Biochemist: The target is a PIN domain-containing protein, with this sequence: MILHHLVLDAPTLVALSGNRQVSALIHRANFETETRLWVPALSVLEAERELLGITEHVGQLDVMHTVDLDYPAVLAVAQLSRDGVPPGIGAAIHAARHLPEWGADALIATVAPKAYEERGLPVLDLNR

The starting nanobody is: QVQLVESGGGLVQAGASLRLSCAASGSISTDALDLFGWYRQAPGKQRELVAAIYLGADKANYADSVKGRFTISRDRAKNMVYLQMNSLKPEDTAVYYCNFDFFGYDGSYSSWGQGTQVTVSS

Here is the predicted structure of the unmutated complex.
């Protein structure tokens, strides 16, 4: 039974080794079967462009479940990009809105909570 | 550590409602990963998560078996967490536990109440 669906974005993936709350979240997902971490493929790619080695790091974490980049996601990310939203964040927004078909309760867990202000999405601010 | 005390359990007929309360005392962190949860354990079964709420997001999640029937909520000012249980079924019979989880890099801990019995007769 999966109770918690958490979507990670590109800034949060860049913070994998340096942020205590991100590390704690990965630990929780390893320990607790009711938590699933989702990483959009585009967010992983954008994080890799910022910090070399992220693709290998994410690939070693069994708790990370990739969200593929399909054409609806491309369209959503492209529109968000015209509004100034970086692709690695836009992919997380799209994923959070469309993963809920399994439970309707996706939550964005992020070190960049300001990027999600006024978007109607529930956010865990990992800077706390 | 946080101390937790549950109340509100009892014996009810199928289809009835109950409201469980959890009083938290002690220092409560405002970290994003701090989680209040309601768990239950039926005789001969493993303890299972029923509903949980992240303090940082005010976001509630539910087990599929209770979705639409149970509602978790909290009163920040009183350090109270509630579980409203509607349309109760005999399968909901269990000891219900309130839980506070803290997850940190250098360690994590859980605080648990002593539990309150909920019995639903057919």
């Amino acid at each position: 039974m999966i109770l918690h669906h958490l979507v990670l974005d590109a800034p949060t993936l860049v913070a994998l080794s340096g942020n205590r709350q991100v590390s704690a979240l990965i630990h929780r997902a390893n320990f607790e079967t009711e938590t699933r971490l989702w990483v959009p493929a585009l967010s992983v790619l954008e994080a890799e462009r910022e910090l070399l080695g992220i693709t290998e790091h994410v690939g070693q974490l069994d708790v990370m479940h990739t969200v593929d980049l399909d054409y609806p996601a491309v369209l959503a990310v492209a529109q968000l990009s015209r509004d100034g939203v970086p692709p690695g964040i836009g992919a997380a927004i799209h994923a959070a809105r469309h993963l809920p078909e399994w439970g309707a309760d996706a939550l964005i867990a992020t070190v960049a909570p300001k990027a999600y202000e006024e978007r109607g999405l529930p956010v865990l601010d990992l800077n706390r | 550590q946080v101390q937790l005390v549950e109340s509100g359990g009892g014996l009810v007929q199928a289809g009835a409602s109950l409201r469980l309360s959890c009083a938290a005392s002690g220092s409560i962190s405002t970290d994003a990963l701090d989680l209040f949860g309601w768990y239950r354990q039926a005789p001969g079964k493993q303890r299972e998560l029923v509903a949980a709420i992240y303090l940082g997001a005010d976001k509630a999640n539910y087990a599929d078996s209770v979705k639409g029937r149970f509602t978790i909520s909290r009163d920040r000012a009183k350090n109270m967490v509630y579980l409203q249980m509607n349309s109760l079924k005999p399968e909901d019979t269990a000891v219900y536990y309130c839980n506070f989880d803290f997850f940190g890099y250098d360690g994590s801990y859980s605080s648990w109440g002593q539990g309150t019995q909920v019995t639903v007769s057919s």

Structural biologist: All the structures and binding effects we discuss are predicted, not measured.

Biochemist: Numbering sequentially along each chain, what does the nanobody replacement A57M do?

Structural biologist: A57, in CDR2, rests against target L107 and L124. Methionine is predicted to be strongly deleterious. No reliable binding pose emerges, perhaps because a long side chain cannot fit where a methyl group meets those leucines.

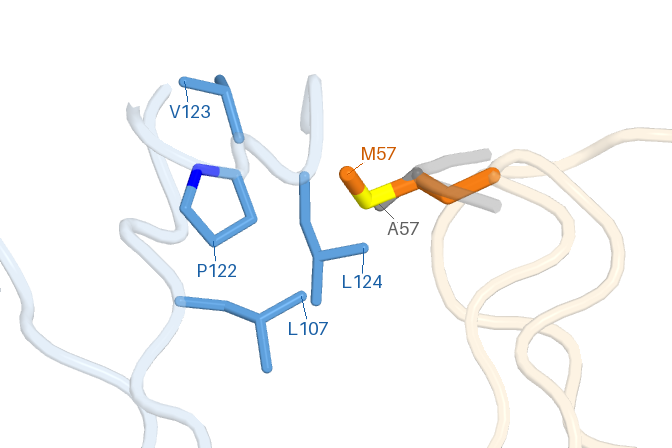
A57M is shown with target L107, P122, V123 and L124, the old side chain in gray, the new in orange and target residues in blue. These views use one predicted model apiece and draw its polar contacts as dashes; the discussion ignores those that don't recur across predictions.

Biochemist: What about G104D together with S108R?

Structural biologist: Both are in CDR3, where G104 grazes target A24 and S108 makes no lasting contact. The pair is computed to be unfavorable. The mutant cannot be placed with confidence, and the effects of the two new charges cannot be separated.

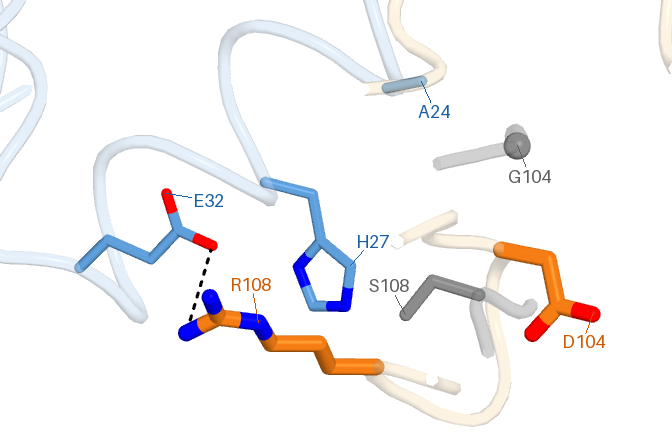
G104D and S108R are shown with target A24, H27 and E32.

Biochemist: And G104N alone?

Structural biologist: This replaces the same glycine beside target A24, and the predicted effect is negative. The pose is again uncertain. Glycine allows unusual backbone angles, which this loop may need while its neighboring residues stay as they are.

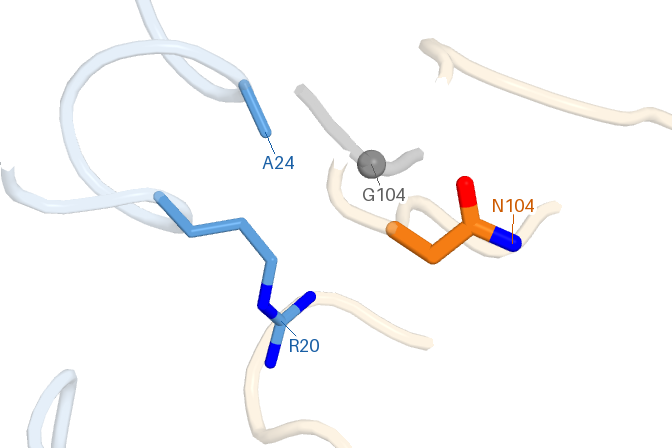
G104N is shown with target R20 and A24.

Biochemist: What happens with L33F in CDR1?

Structural biologist: L33 lies against A24 and L25 on a target helix. Phenylalanine is computed to be highly unfavorable. There is no dependable pose to inspect, but a rigid ring may be too bulky here, even though it keeps the position hydrophobic.

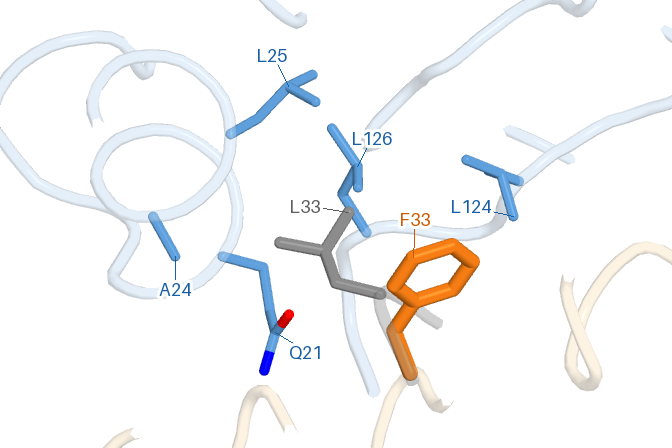
L33F is laid onto the earlier design's pose, with target Q21, A24, L25, L124 and L126.

Biochemist: How does G56L fare?

Structural biologist: G56, in CDR2, lightly brushes target V123, L124 and R128. The predicted effect is strongly negative. No convincing complex results; leucine may crowd the target strand or distort a turn that relies on glycine.

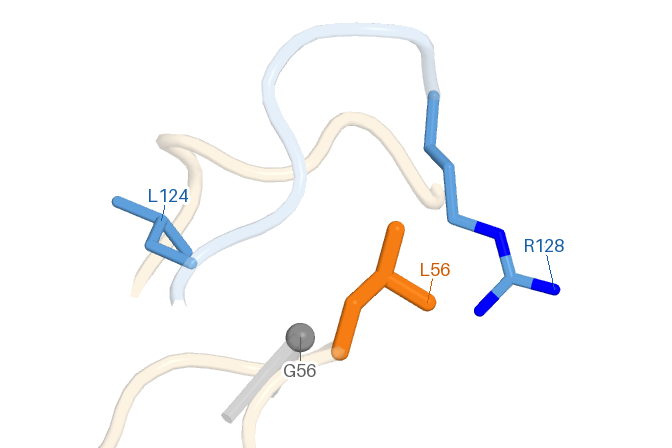
G56L is shown with target L124 and R128.

Biochemist: Suppose L33F is combined with N61D?

Structural biologist: L33 contacts target A24 and L25, while N61 in CDR2 sits against target L3 and H4 and hydrogen-bonds to that histidine. This mutant is predicted to be very deleterious, and its pose is unresolved. L33F already does similar damage alone, so we learn little about N61D.

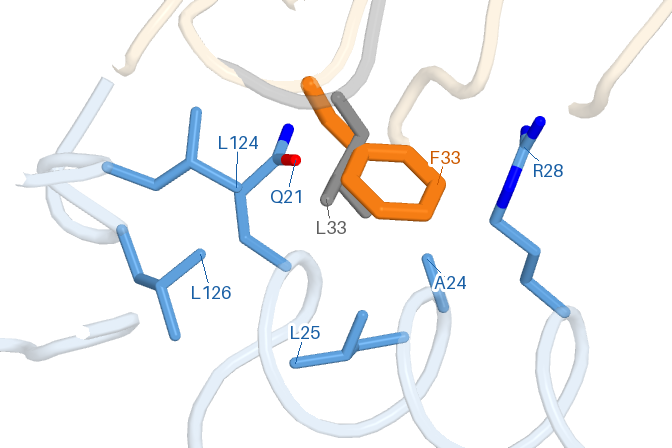
L33F from the double mutant is laid onto the earlier design's pose, with target Q21, A24, L25, R28, L124 and L126.

Biochemist: What about G104D with Y105G?

Structural biologist: G104 only skims target A24, whereas its CDR3 neighbor Y105 leans on target R20 and S23. The pair is computed to be favorable, and this mutant replaces the starting sequence as the best design so far.

D104 has no stable contact, but the backbone of G105 hydrogen-bonds to target R20. Elsewhere, target R28 loses its contact with binder F103, instead meeting binder L35 and hydrogen-bonding to binder Y54. Binder N61 also gains a hydrogen bond to the backbone of target L3. Moving the glycine along by one position may preserve flexibility and let the loop resettle, though neither replacement can take the credit alone.

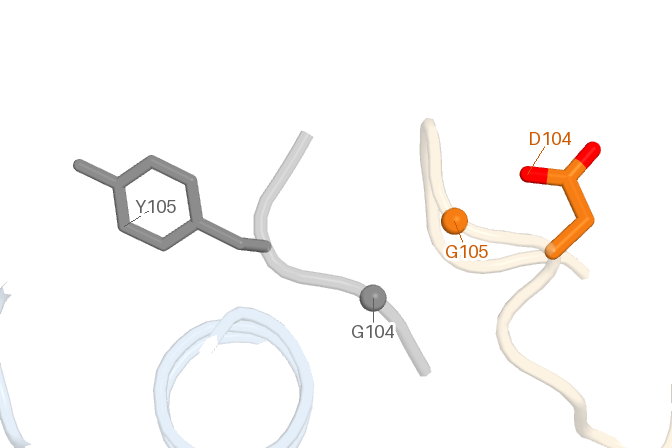
Y105G and G104D are shown with the old binder laid onto the new pose.

Biochemist: With those two carried forward, what does A32P do?

Structural biologist: A32, in CDR1, makes glancing contacts with target Q21, L124, D125, L126 and R128. Proline is predicted to be strongly deleterious. The mutant has no trustworthy pose, possibly because proline restricts the backbone and removes its amide hydrogen, altering the loop's shape.

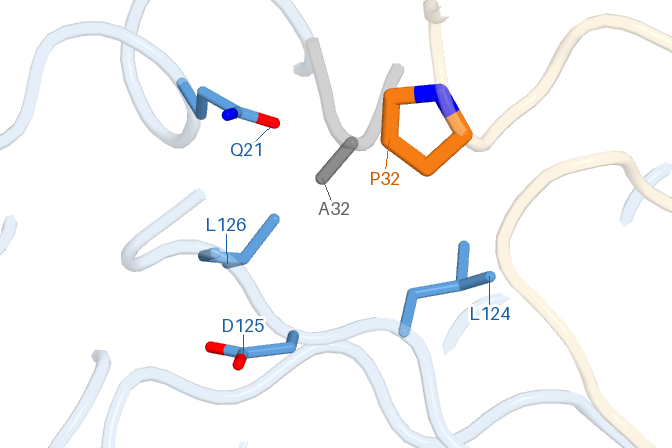
A32P is shown with target Q21, L124, D125 and L126.

Biochemist: And L35V?

Structural biologist: L35, also in CDR1, touches target H4 and R28. The predicted effect is large and negative. The nanobody adopts a different pose, with V35 against target I2. Valine is shorter and branches next to the backbone, so it probably cannot fill leucine's space in the same way.

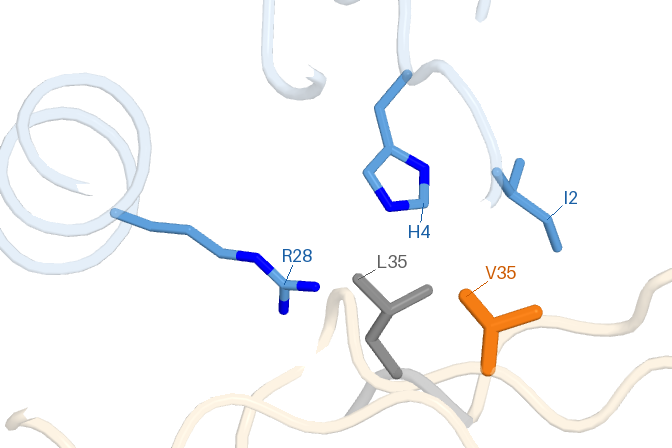
L35V is shown with target I2, H4 and R28.

Biochemist: What comes of Y54W?

Structural biologist: Y54, in CDR2, sits against target H4, L6, L107 and L124 and hydrogen-bonds to target R28. Tryptophan is predicted to be beneficial and joins the best design so far.

W54 keeps the same packing partners, but its hydrogen bond goes to target H4, and binder L35 loses contact with target R28. The larger indole probably covers this leucine-rich patch of strands more fully while still offering a hydrogen-bond donor.

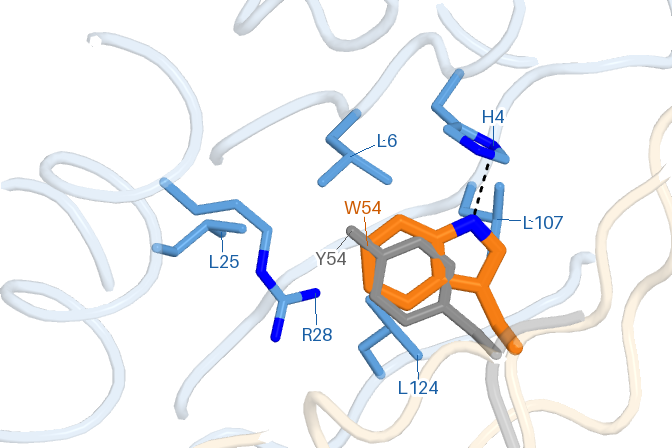
Y54W is shown with target H4, L6, L25, R28, L107 and L124.

Biochemist: On that background, what about A32P with D101S?

Structural biologist: A32 grazes target Q21, L124, D125 and R128, and D101 in CDR3 lies near the like charge of target E32. The combination is computed to be very unfavorable.

P32 presses against target Q21, D125 and R128, while S101 hydrogen-bonds to R28, which binder W54 now touches too. Binder F103 leaves target R20 and Q21 for H27, and binder L33 loses target Q21. That disturbance along the helix may outweigh any relief of charge repulsion. Proline is the likelier culprit given its earlier result, and the effect of D101S alone remains unknown.

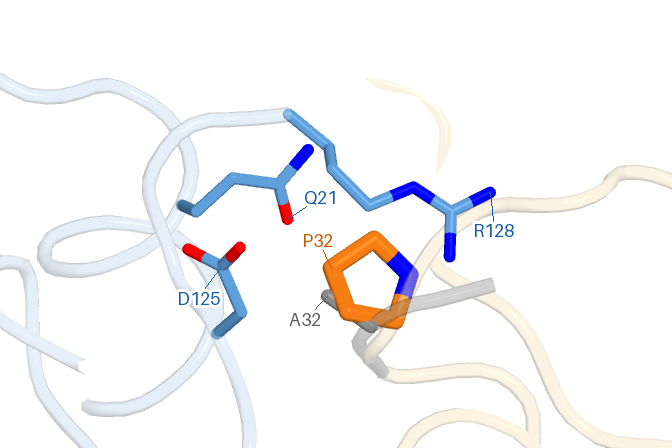
A32P is shown with target Q21, D125 and R128.

Biochemist: How do T30I and D106E do together?

Structural biologist: T30, in CDR1, hardly reaches target R128, while D106 in CDR3 forms a salt bridge with target R20. The predicted effect is strongly negative.

I30 remains marginal, and E106 loses the salt bridge, merely brushing target H27. Binder L49 shifts from target L3 to I2, and binder N61 loses both its packing and its hydrogen bond with L3. Glutamate's extra methylene may misplace the charge, although T30I could also contribute.

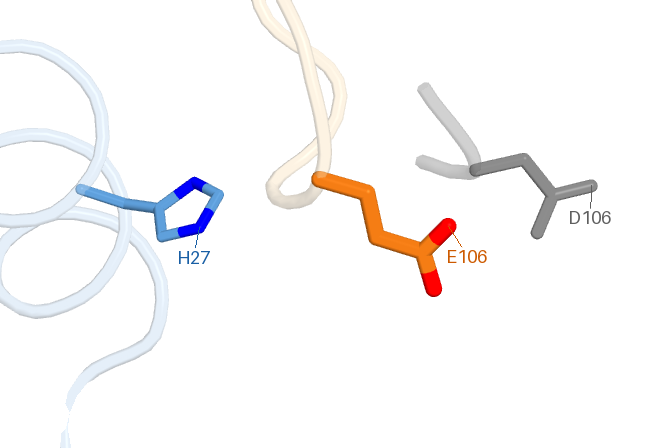
D106E is shown with target H27, with the old binder laid onto the new pose.

Biochemist: What does L35I do?

Structural biologist: In the best design so far, L35 rests on target H4. Isoleucine is predicted to be deleterious. I35 contacts target R28 instead. Like valine, it branches beside the backbone, which suggests that shape matters here even when size and hydrophobicity are conserved.

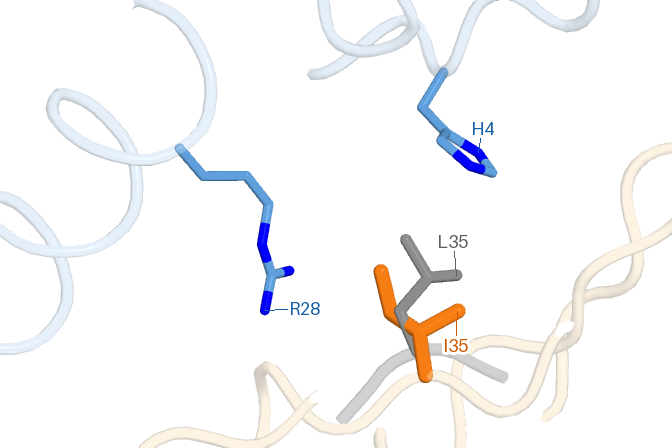
L35I is shown with target H4 and R28.

Biochemist: And W54L with K59Y?

Structural biologist: W54 covers target H4, L6, L107 and L124, with a hydrogen bond to H4. K59, also in CDR2, lies along target L107 and P122 and hydrogen-bonds to the backbone of target A104. This mutant is computed to be highly unfavorable. It has no reliable pose, and losing either the broad ring or the flexible, positively charged lysine could be responsible.

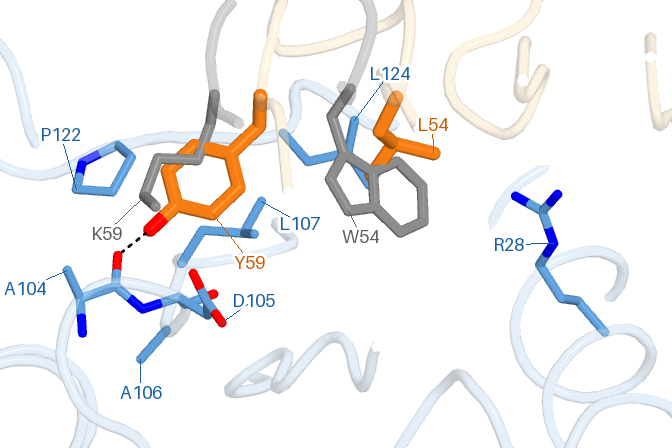
K59Y and W54L are shown with target R28, A104, D105, A106, L107, P122 and L124.

Biochemist: What about W54I by itself?

Structural biologist: This takes the same indole away from target H4 and the three leucines while keeping binder K59. It is predicted to be severely deleterious, with no clear placement on the target. Hydrophobicity alone seems insufficient, since isoleucine lacks the flat face and hydrogen-bond donor that tyrosine and tryptophan share.

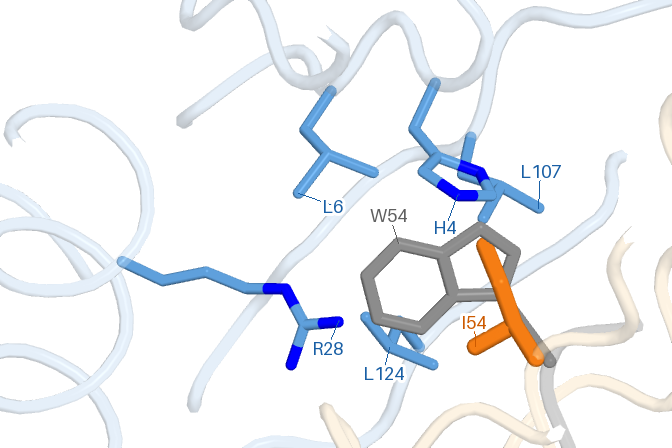
W54I is shown with target H4, L6, R28, L107 and L124.

Biochemist: How does D34S turn out?

Structural biologist: D34, in CDR1, has no persistent contact with the target. The predicted effect is positive, and the replacement is kept. S34 makes no steady contact either, although binder A32 now settles against target L126. The contacts do not fully explain the gain; a smaller, uncharged residue may help the loop seat itself.

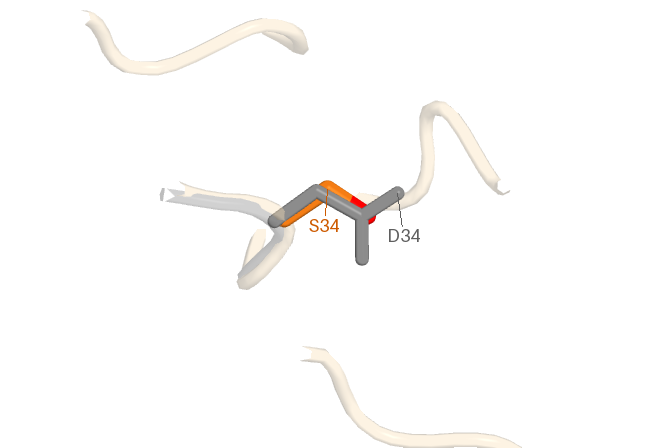
D34S is shown, with no target residue close enough to be drawn.

Biochemist: Which design is best overall?

Structural biologist: The one carrying D34S, Y54W, G104D and Y105G. It is computed to be far more favorable than the start, and its interface is predicted with confidence.

Its sequence is: QVQLVESGGGLVQAGASLRLSCAASGSISTDALSLFGWYRQAPGKQRELVAAIWLGADKANYADSVKGRFTISRDRAKNMVYLQMNSLKPEDTAVYYCNFDFFDGDGSYSSWGQGTQVTVSS

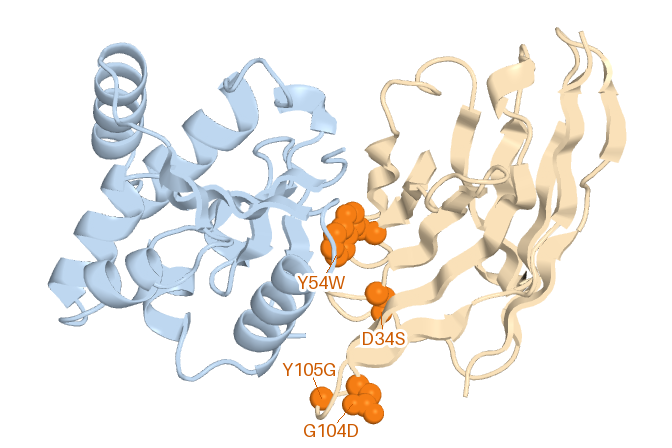
The whole final complex is shown with the target in pale blue, the binder in pale orange and the side chains that differ from the start as orange spheres.

Biochemist: So what does this target want from a binder?

Structural biologist: The predictions favor a large aromatic with a hydrogen-bond donor at binder position 54, covering target H4, L6, L107 and L124, with tryptophan the best of those tried. Around it they favor leucine at 33 against target A24 and L25, leucine at 35 against target H4, and small residues at 32, 56 and 57. Serine is preferred to aspartate at 34, apparently indirectly.

Polar contacts border that core in the model. Binder N61 hydrogen-bonds to target H4 and the L3 backbone, binder K59 and K67 form salt bridges with target D105, and binder D106 pairs with target R20. Binder L49 adds packing against target L3 and E34, as does binder F103 against target R20, Q21 and A24. In CDR3, aspartate at 104 is favored in combination with glycine at 105, whose backbone reaches target R20.

The predictions argue against bulkier side chains at binder positions 33, 56 and 57, proline at 32, valine or isoleucine at 35, and an aliphatic residue at 54. They also suggest keeping binder K59, N61 and D106, though that evidence comes only from paired replacements.